# Fitting a minibinder to a PemK/MazF toxin

The surface covered by this minibinder centers on exposed strands, where nonpolar side chains sit beside backbone groups available for hydrogen bonding. Helices flank the patch with more greasy surface and a lysine. The target is a type II toxin-antitoxin system PemK/MazF family toxin from Companilactobacillus.

Target sequence: MIEQGAIIYIDFEPHSGHEMGGHDSKNGNIRRPMVVISNNRYNDQTGLVLGMGVTSNSKMLENNNLFVPFADQISGVKGMISTINFSCFDFDTRNGKVVGKVSEIVLNKLLKNANFILSNK

Starting binder: MAEKYGVSEEEWEKTIAELKEVLEKAPSEQLREFFIDMFENYLSNGWSPNKALKLVKEYAEEQ

In silico complex, binder last:
Amino acid sequence: MIEQGAIIYIDFEPHSGHEMGGHDSKNGNIRRPMVVISNNRYNDQTGLVLGMGVTSNSKMLENNNLFVPFADQISGVKGMISTINFSCFDFDTRNGKVVGKVSEIVLNKLLKNANFILSNK
Amino acid sequence: MAEKYGVSEEEWEKTIAELKEVLEKAPSEQLREFFIDMFENYLSNGWSPNKALKLVKEYAEEQ
């Protein structure tokens, strides 16, 4: 159902500490786009998604290799995918909604960064 | 490269020249690399070279 590379909107609140929260939680917007990097089987069998949140904050570029820019024509979602905001969410209970899909090239960059985070090699 | 994205060689060369101007104004090597990454990723998502460049320029002007 939820494909790897899907762009979804999902509730990012509640969050804690250095976790990424909603797009504008101060003004009641707890939603944020994220890109699903977990594979189709994992998503289907568990009801969970692993993914990376999207930010539009241009002032966070001192470590540009941690951010992957993209712009999806179909959904109109654009910004920077923050590869350090690697999160696991329950799709249904966080009110997930699929709105698009990233290109294969963008997805491969996200997977490379995810593997870097998960490996000491 | 013009052929890959369905534009004339003249249009492609003009787009690349304009991209180079954006890169020359970038305040750091890290931002230059990021702008190149933006351009490449936007092309991969199906944006035309002119539109991809426009998105990069808009972002660069915010920096």
């Amino acid at each position: 159902m939820i494909e790897q590379g899907a762009i979804i909107y999902i509730d990012f609140e509640p969050h804690s500490g250095h976790e990424m929260g909603g797009h504008d939680s101060k003004n009641g917007n707890i939603r944020r786009p994220m890109v699903v990097i977990s594979n189709n089987r994992y998503n289907d069998q568990t009801g969970l998604v692993l993914g990376m949140g999207v930010t539009s904050n241009s002032k966070m570029l001192e470590n540009n290799n941690l951010f992957v820019p993209f712009a999806d024509q179909i959904s109109g979602v654009k910004g920077m995918i923050s590869t350090i905001n690697f999160s696991c969410f329950d799709f249904d209970t966080r009110n997930g909604k699929v709105v698009g899909k990233v290109s294969e090239i963008v997805l491969n960059k996200l997977l490379k960064n995810a593997n870097f985070i998960l490996s000491n090699k | 490269m013009a052929e890959k994205y369905g534009v004339s060689e003249e249009e492609w060369e003009k787009t690349i020249a304009e991209l180079k101007e954006v890169l020359e104004k970038a305040p750091s090597e890290q931002l230059r690399e990021f702008f190149i990454d933006m351009f490449e990723n936007y092309l991969s998502n199906g944006w035309s070279p002119n539109k991809a460049l426009k998105l990069v320029k808009e972002y660069a002007e915010e920096q």

The 63-residue binder laid helix 2 across target P69, F70 and A71, while helix 3 reached target S58 and M80. All structures and outcomes here are computed predictions, not laboratory measurements. Each set of edits was applied to the working design, the best binder up to that point, and judged against it.

## 1. L31T + M38Y + E62Q

In helix 2, binder M38 rested on target P69 and binder L31 grazed target N64. Binder E62, in helix 3, brushed target S58.

The design badly underperformed the start in silico and could not be placed reliably. A rigid tyrosine may have crowded the proline, though the other edits could also have contributed.

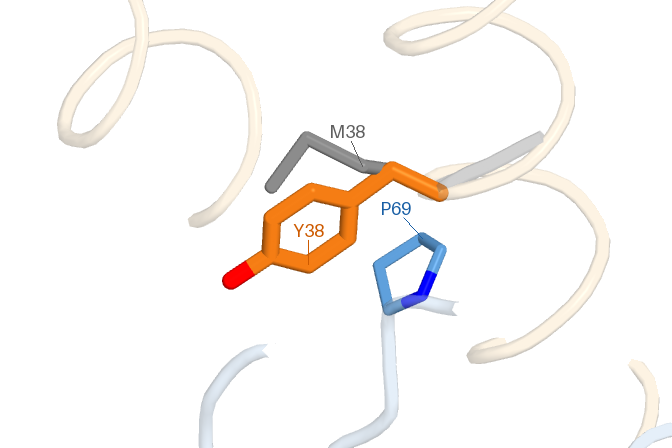
M38Y beside target P69, overlaid on the earlier pose, with the old side chain gray, the new one orange and the target blue. In every panel, a dashed line is a polar contact in that particular model; the discussion ignores those that don't recur across predictions.

## 2. M38A + N45A + Q63N

Binder M38 lay against target P69. At the end of helix 2, binder N45 hydrogen-bonded with target A71, S103 and Q73, while the binder's terminal Q63 skimmed target S58.

Computed binding went up, and this became the working design. Binder A38 still reached the proline, A45 kept only its backbone bond to target Q73, and binder N63 had no lasting contact. Elsewhere, binder E58 gained a salt bridge to target K78, and binder F34 lost touch with target F67. Small, helix-friendly alanines may have seated helix 2 better, but no edit was tested alone.

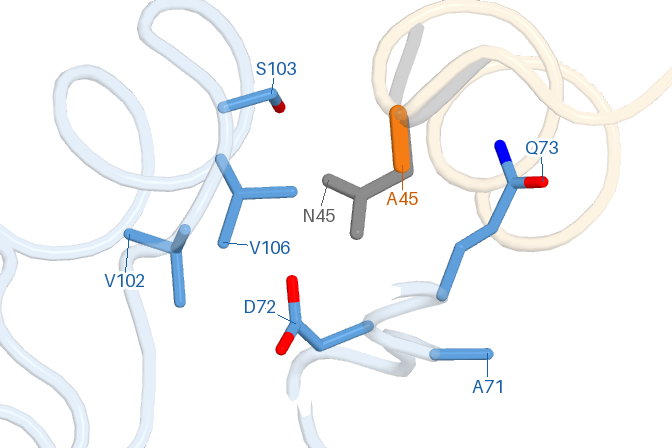
N45A near target A71, Q73 and S103.

## 3. F34Y + W47Y + E58A

Binder F34, in helix 2, nestled among target L61, P69 and M80. The binder's loop residue W47 covered target A71 and Q73, hydrogen-bonding to the former's backbone. Binder E58 paired with target K78.

These edits were predicted to be damaging and were dropped. Both tyrosines kept their predecessors' packing partners, and binder D37 gained contact with target P69. However, the tryptophan's hydrogen bond and the salt bridge disappeared, and either loss might explain the decline.

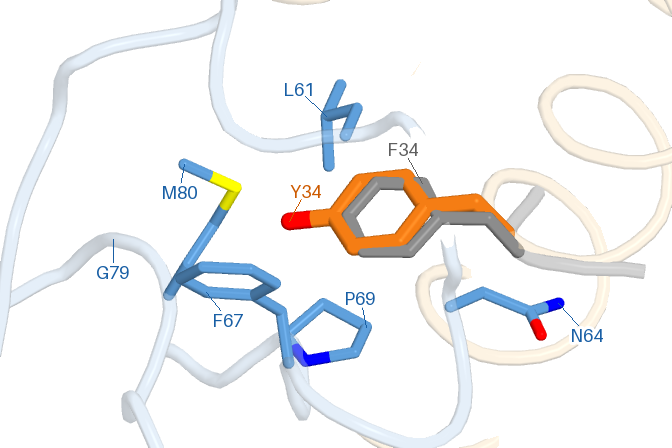
F34Y among target L61, P69 and M80.

## 4. Q30Y + L31V + Y42W

Early in helix 2, binder Q30 lightly touched target L61, E62 and N64, and binder L31 leaned on target L61. Binder Y42 sat against target F70 and A71.

Computed binding fell sharply, leaving no dependable pose. The larger aromatics may have fitted poorly, or valine may have weakened the helix.

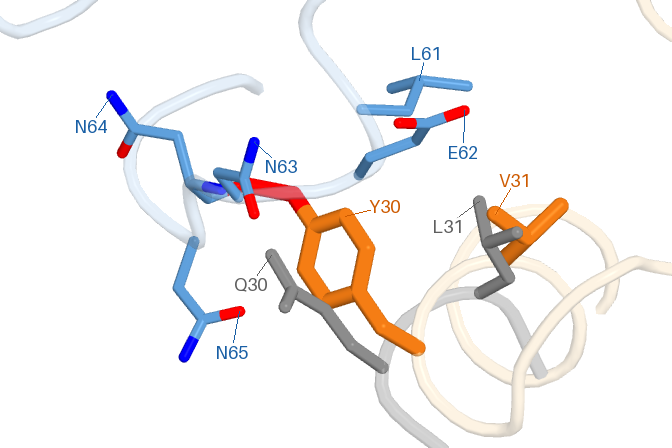
Q30Y + L31V near target L61, E62 and N64.

## 5. E40R + N41V + E58Q

Binder E40 and E58 formed salt bridges with target K109 and K78, respectively. Binder N41 touched target V106 and hydrogen-bonded to target K109 and the backbone of target P69.

The combination was predicted to be severely damaging, and its placement was uncertain. Plausibly it cost too much polar pairing: valine's side chain cannot hydrogen-bond, glutamine is uncharged, and arginine would repel lysine.

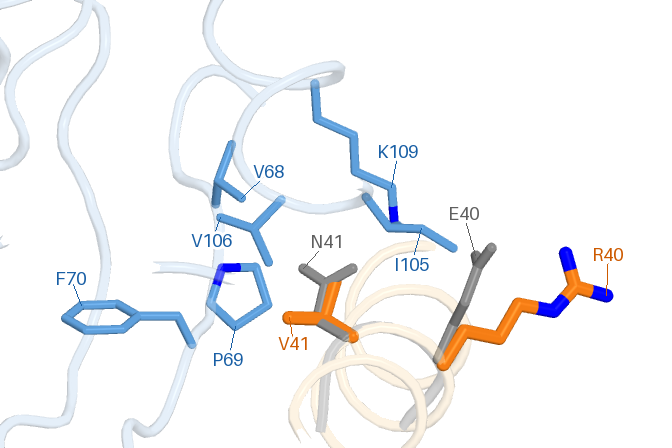
E40R + N41V overlaid on the earlier pose, near target P69, V106 and K109.

## 6. F34K + A38F + A45L

Binder F34 covered target L61, P69 and M80, with binder A38 sharing the proline. The backbone of binder A45 bonded to target Q73.

In silico, this fell far short of the working design, with no convincing pose. A charge on a greasy patch is a likely cost, as is added bulk at the two alanine positions.

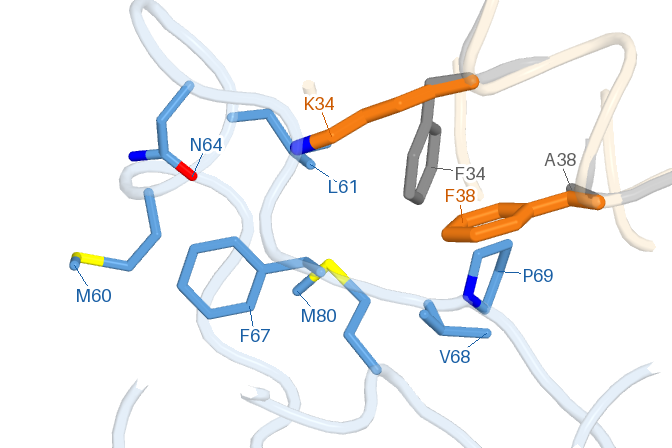
F34K + A38F overlaid on the earlier pose, near target L61, P69 and M80.

## 7. S44D + G46A + Y59K

Binder S44 hydrogen-bonded to target S103 and touched target I105. In the following loop, binder G46 made a backbone bond to target Q73. Binder Y59, in helix 3, lay on target M80 and bonded to the backbone of target G79.

Computed binding dropped steeply, and no clear arrangement emerged. New charges beside nonpolar residues may have been costly, and the loop may need glycine's flexibility.

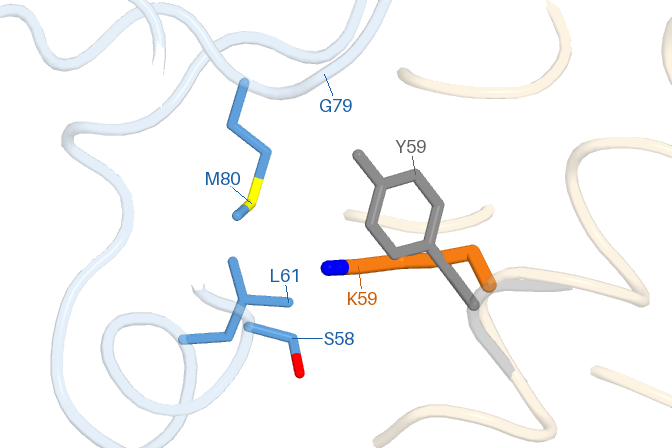
Y59K overlaid on the earlier pose, near target G79 and M80.

## 8. D37Y + Y42G + E62Q

In helix 2, binder D37 formed a salt bridge with target K109, and binder Y42 covered target F70 and A71. Binder E62 only grazed target S58.

The prediction was heavy damage, without a trustworthy pose. Glycine is a reasonable suspect, since it removes an entire ring from the interface and tends to loosen helices.

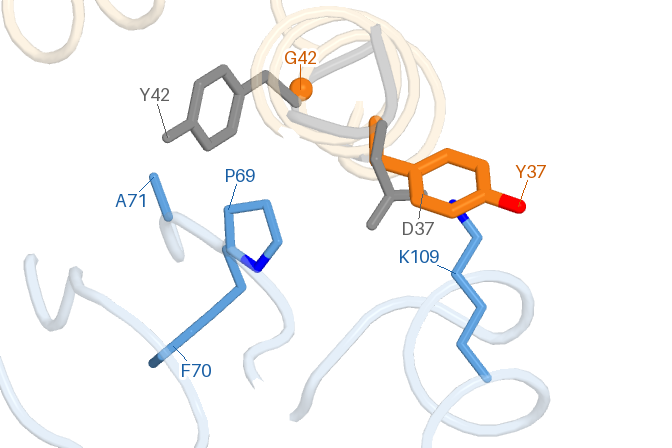
D37Y + Y42G overlaid on the earlier pose, with target P69, F70, A71 and K109.

## 9. A38I + S44Y + E58V

Binder A38 met target P69, binder S44 engaged target S103 and I105, and binder E58 paired with target K78.

This design greatly underperformed in silico, and its contacts could not be established. Enlarging two small residues may have lifted helix 2 away, while valine could not supply the salt bridge.

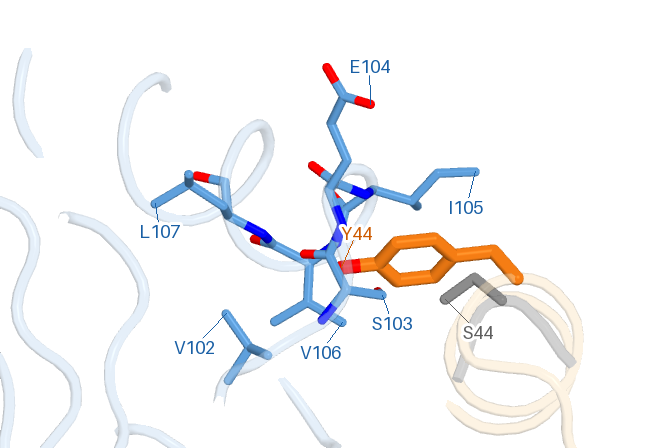
S44Y overlaid on the earlier pose, near target S103 and I105.

## 10. S44Y + Y59I + E62Q

The hydroxyl-bearing binder residues S44 and Y59 hydrogen-bonded to target S103 and G79 and rested on target I105 and M80, respectively. Binder E62 had marginal contact with target S58.

A large loss of computed binding followed, with no settled pose. Tyrosine may be too bulky at binder position 44, and isoleucine may cover the methionine less well than a ring.

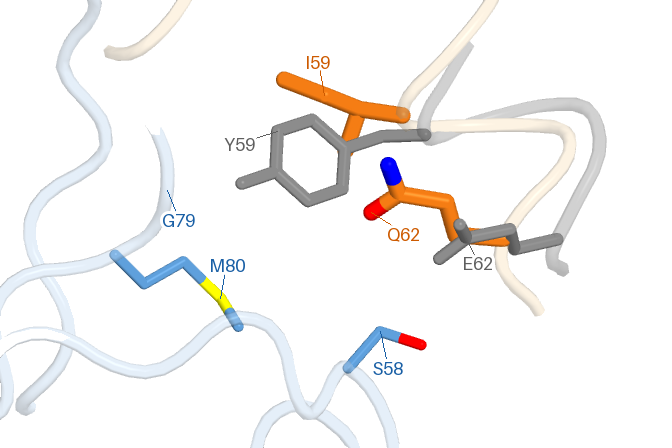
Y59I + E62Q overlaid on the earlier pose, with target S58, G79 and M80.

## 11. Q30L + G46A + E62S

Binder Q30 skimmed the region around target N64, and binder E62 brushed target S58. Binder G46 bonded through its backbone to target Q73.

Together, the edits were predicted to be highly damaging, and the pose was unresolved. The modest original contacts hardly explain so large a loss. G46A also appeared in design 7, hinting that the loop adopts a shape suited to glycine.

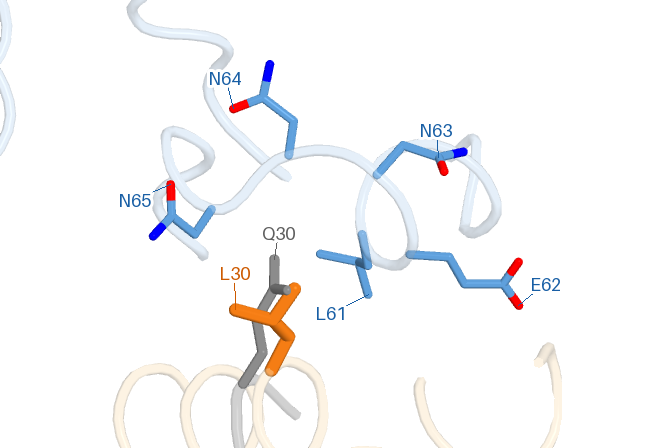
Q30L near target L61, E62 and N64.

## 12. L31W + F34M + Y59I

Binder L31, F34 and Y59 together covered the nonpolar patch formed by target L61, P69 and M80.

Computed binding went far down, and the binder found no reliable position. All three replacements were hydrophobic, suggesting that shape matters here as well as greasiness.

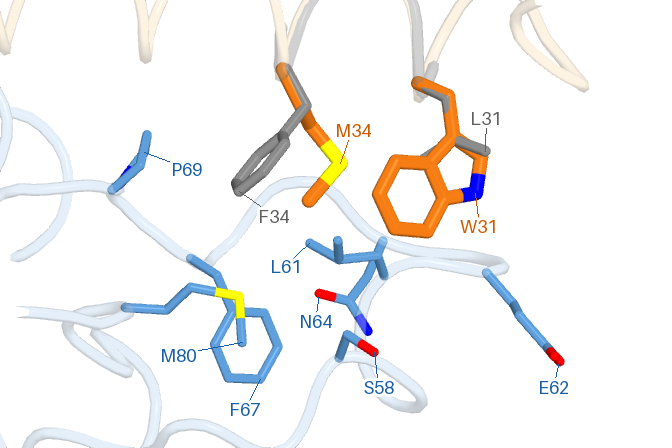
L31W + F34M overlaid on the earlier pose, near target L61, P69 and M80.

## 13. Q30N + A45N + Y59F

Binder Q30 sat loosely by target N64, and binder A45 made a backbone bond to target Q73. Binder Y59 engaged target G79 and M80.

The design underperformed in silico and was set aside. Binder N30 gained a backbone bond to target N64, and binder N45 added a bond to the backbone of target Q73. Binder F59 stayed on target M80 but lost the bond to target G79. The missing hydroxyl, or asparagine's weaker helix preference, may have outweighed the gains.

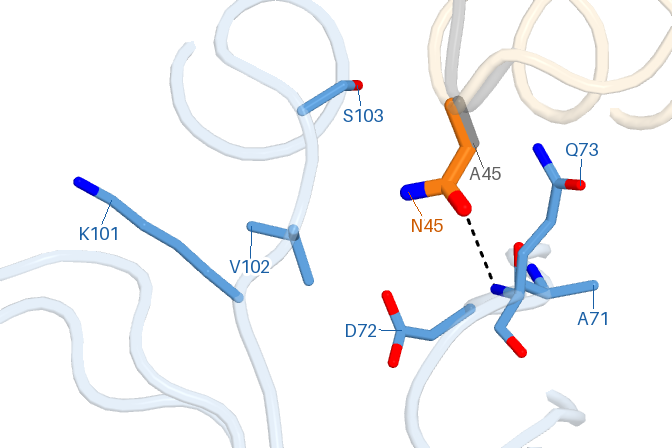
A45N near target A71, Q73 and S103.

## 14. K20R + P27K + D37M

Binder K20, in helix 1, and P27, in the next loop, had no persistent target contacts. Binder D37 paired with target K109.

This set outperformed the working design in silico and replaced it. Binder R20 and K27 stayed off the interface, while M37 lay against target P69 and K109. Flexible nonpolar packing may be worth more here than a salt bridge, especially as binder E40 still paired with that lysine. The other two edits could have helped through the fold.

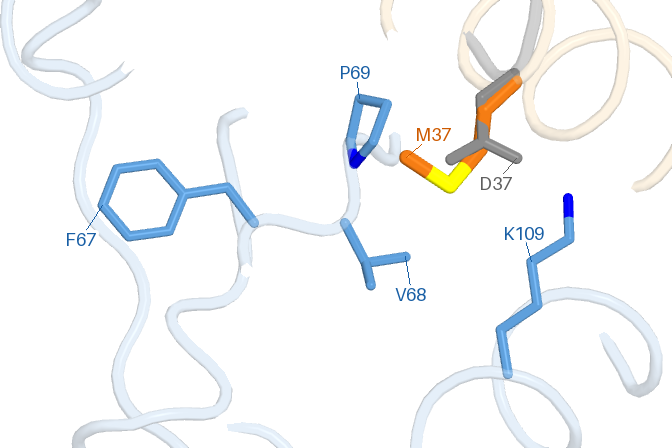
D37M beside target P69 and K109.

## 15. Q30S + M37F + N41V

Binder Q30 now rested on target N64, and binder M37 on target P69 and K109. Binder N41 hydrogen-bonded to that same pair and touched target V106.

Computed binding plunged, with no credible pose. As in design 5, valine would remove the asparagine's hydrogen bonds. Phenylalanine may also be too rigid for methionine's place.

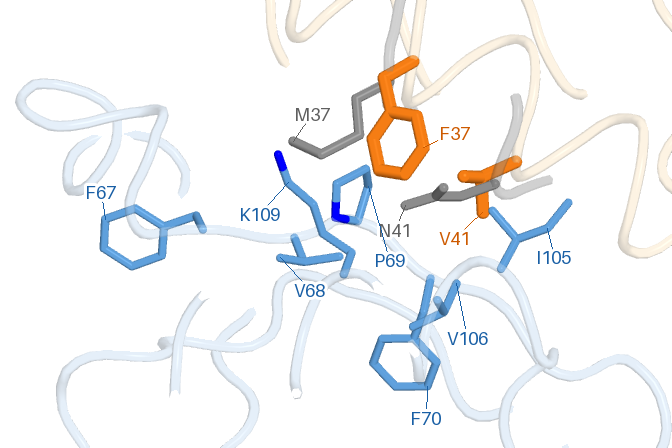
M37F + N41V near target P69, V106 and K109.

## 16. Q30E + A45K + Y59R

Binder Q30 contacted target N64, the backbone of binder A45 bonded to target Q73, and binder Y59 lay on target M80.

The design underperformed by a wide margin in silico, and its placement was unclear. Three new charges at the interface may have been hard to accommodate, particularly where a ring had covered methionine.

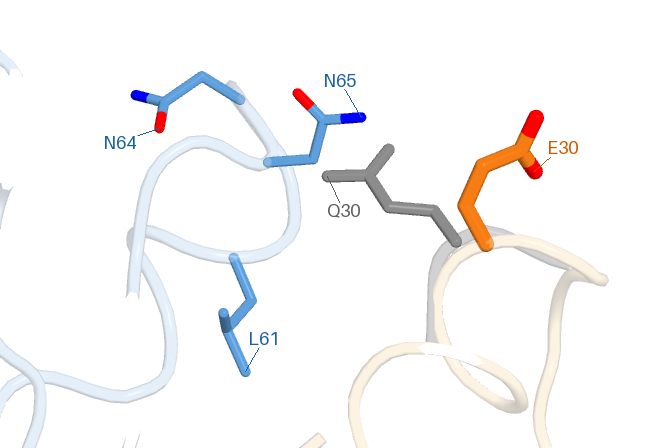
Q30E overlaid on the earlier pose, near target L61, N64 and N65.

## The final design

Design 14 was the best overall, carrying K20R + P27K + D37M + M38A + N45A + Q63N. It far outperformed the start in silico, and its interface was predicted with moderate confidence.

Final binder: MAEKYGVSEEEWEKTIAELREVLEKAKSEQLREFFIMAFENYLSAGWSPNKALKLVKEYAEEN

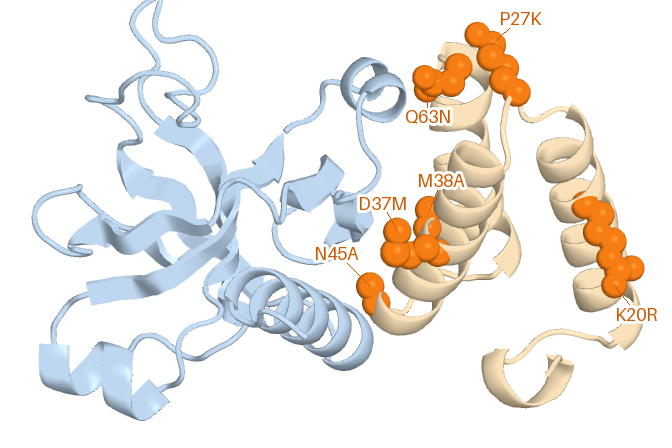
The final complex, with the target pale blue, the binder pale orange and side chains that differ from the start as orange spheres.

## What this target wants

Because edits came in threes, preferences at single positions are inferences. The predictions favor a binder whose helix 2 carries the interface, with L31, F34, a flexible M37 and Y42 covering the nonpolar surface around target L61, P69 and F70. They also favor small side chains at binder A38, S44 and A45, followed by glycine at 46.

The favored polar contacts join binder N41 and W47 to the backbone of target P69 and A71, and binder S44 to target S103. Acidic binder E40 and E58 meet target K109 and K78, while binder Y59 supplies a ring against target M80.

The predictions argue against bulk at the small positions, aromatic rings at binder position 37, positive charges at 34 or 59, and giving up the hydrogen bonds that binder N41 and W47 make to the target's backbone.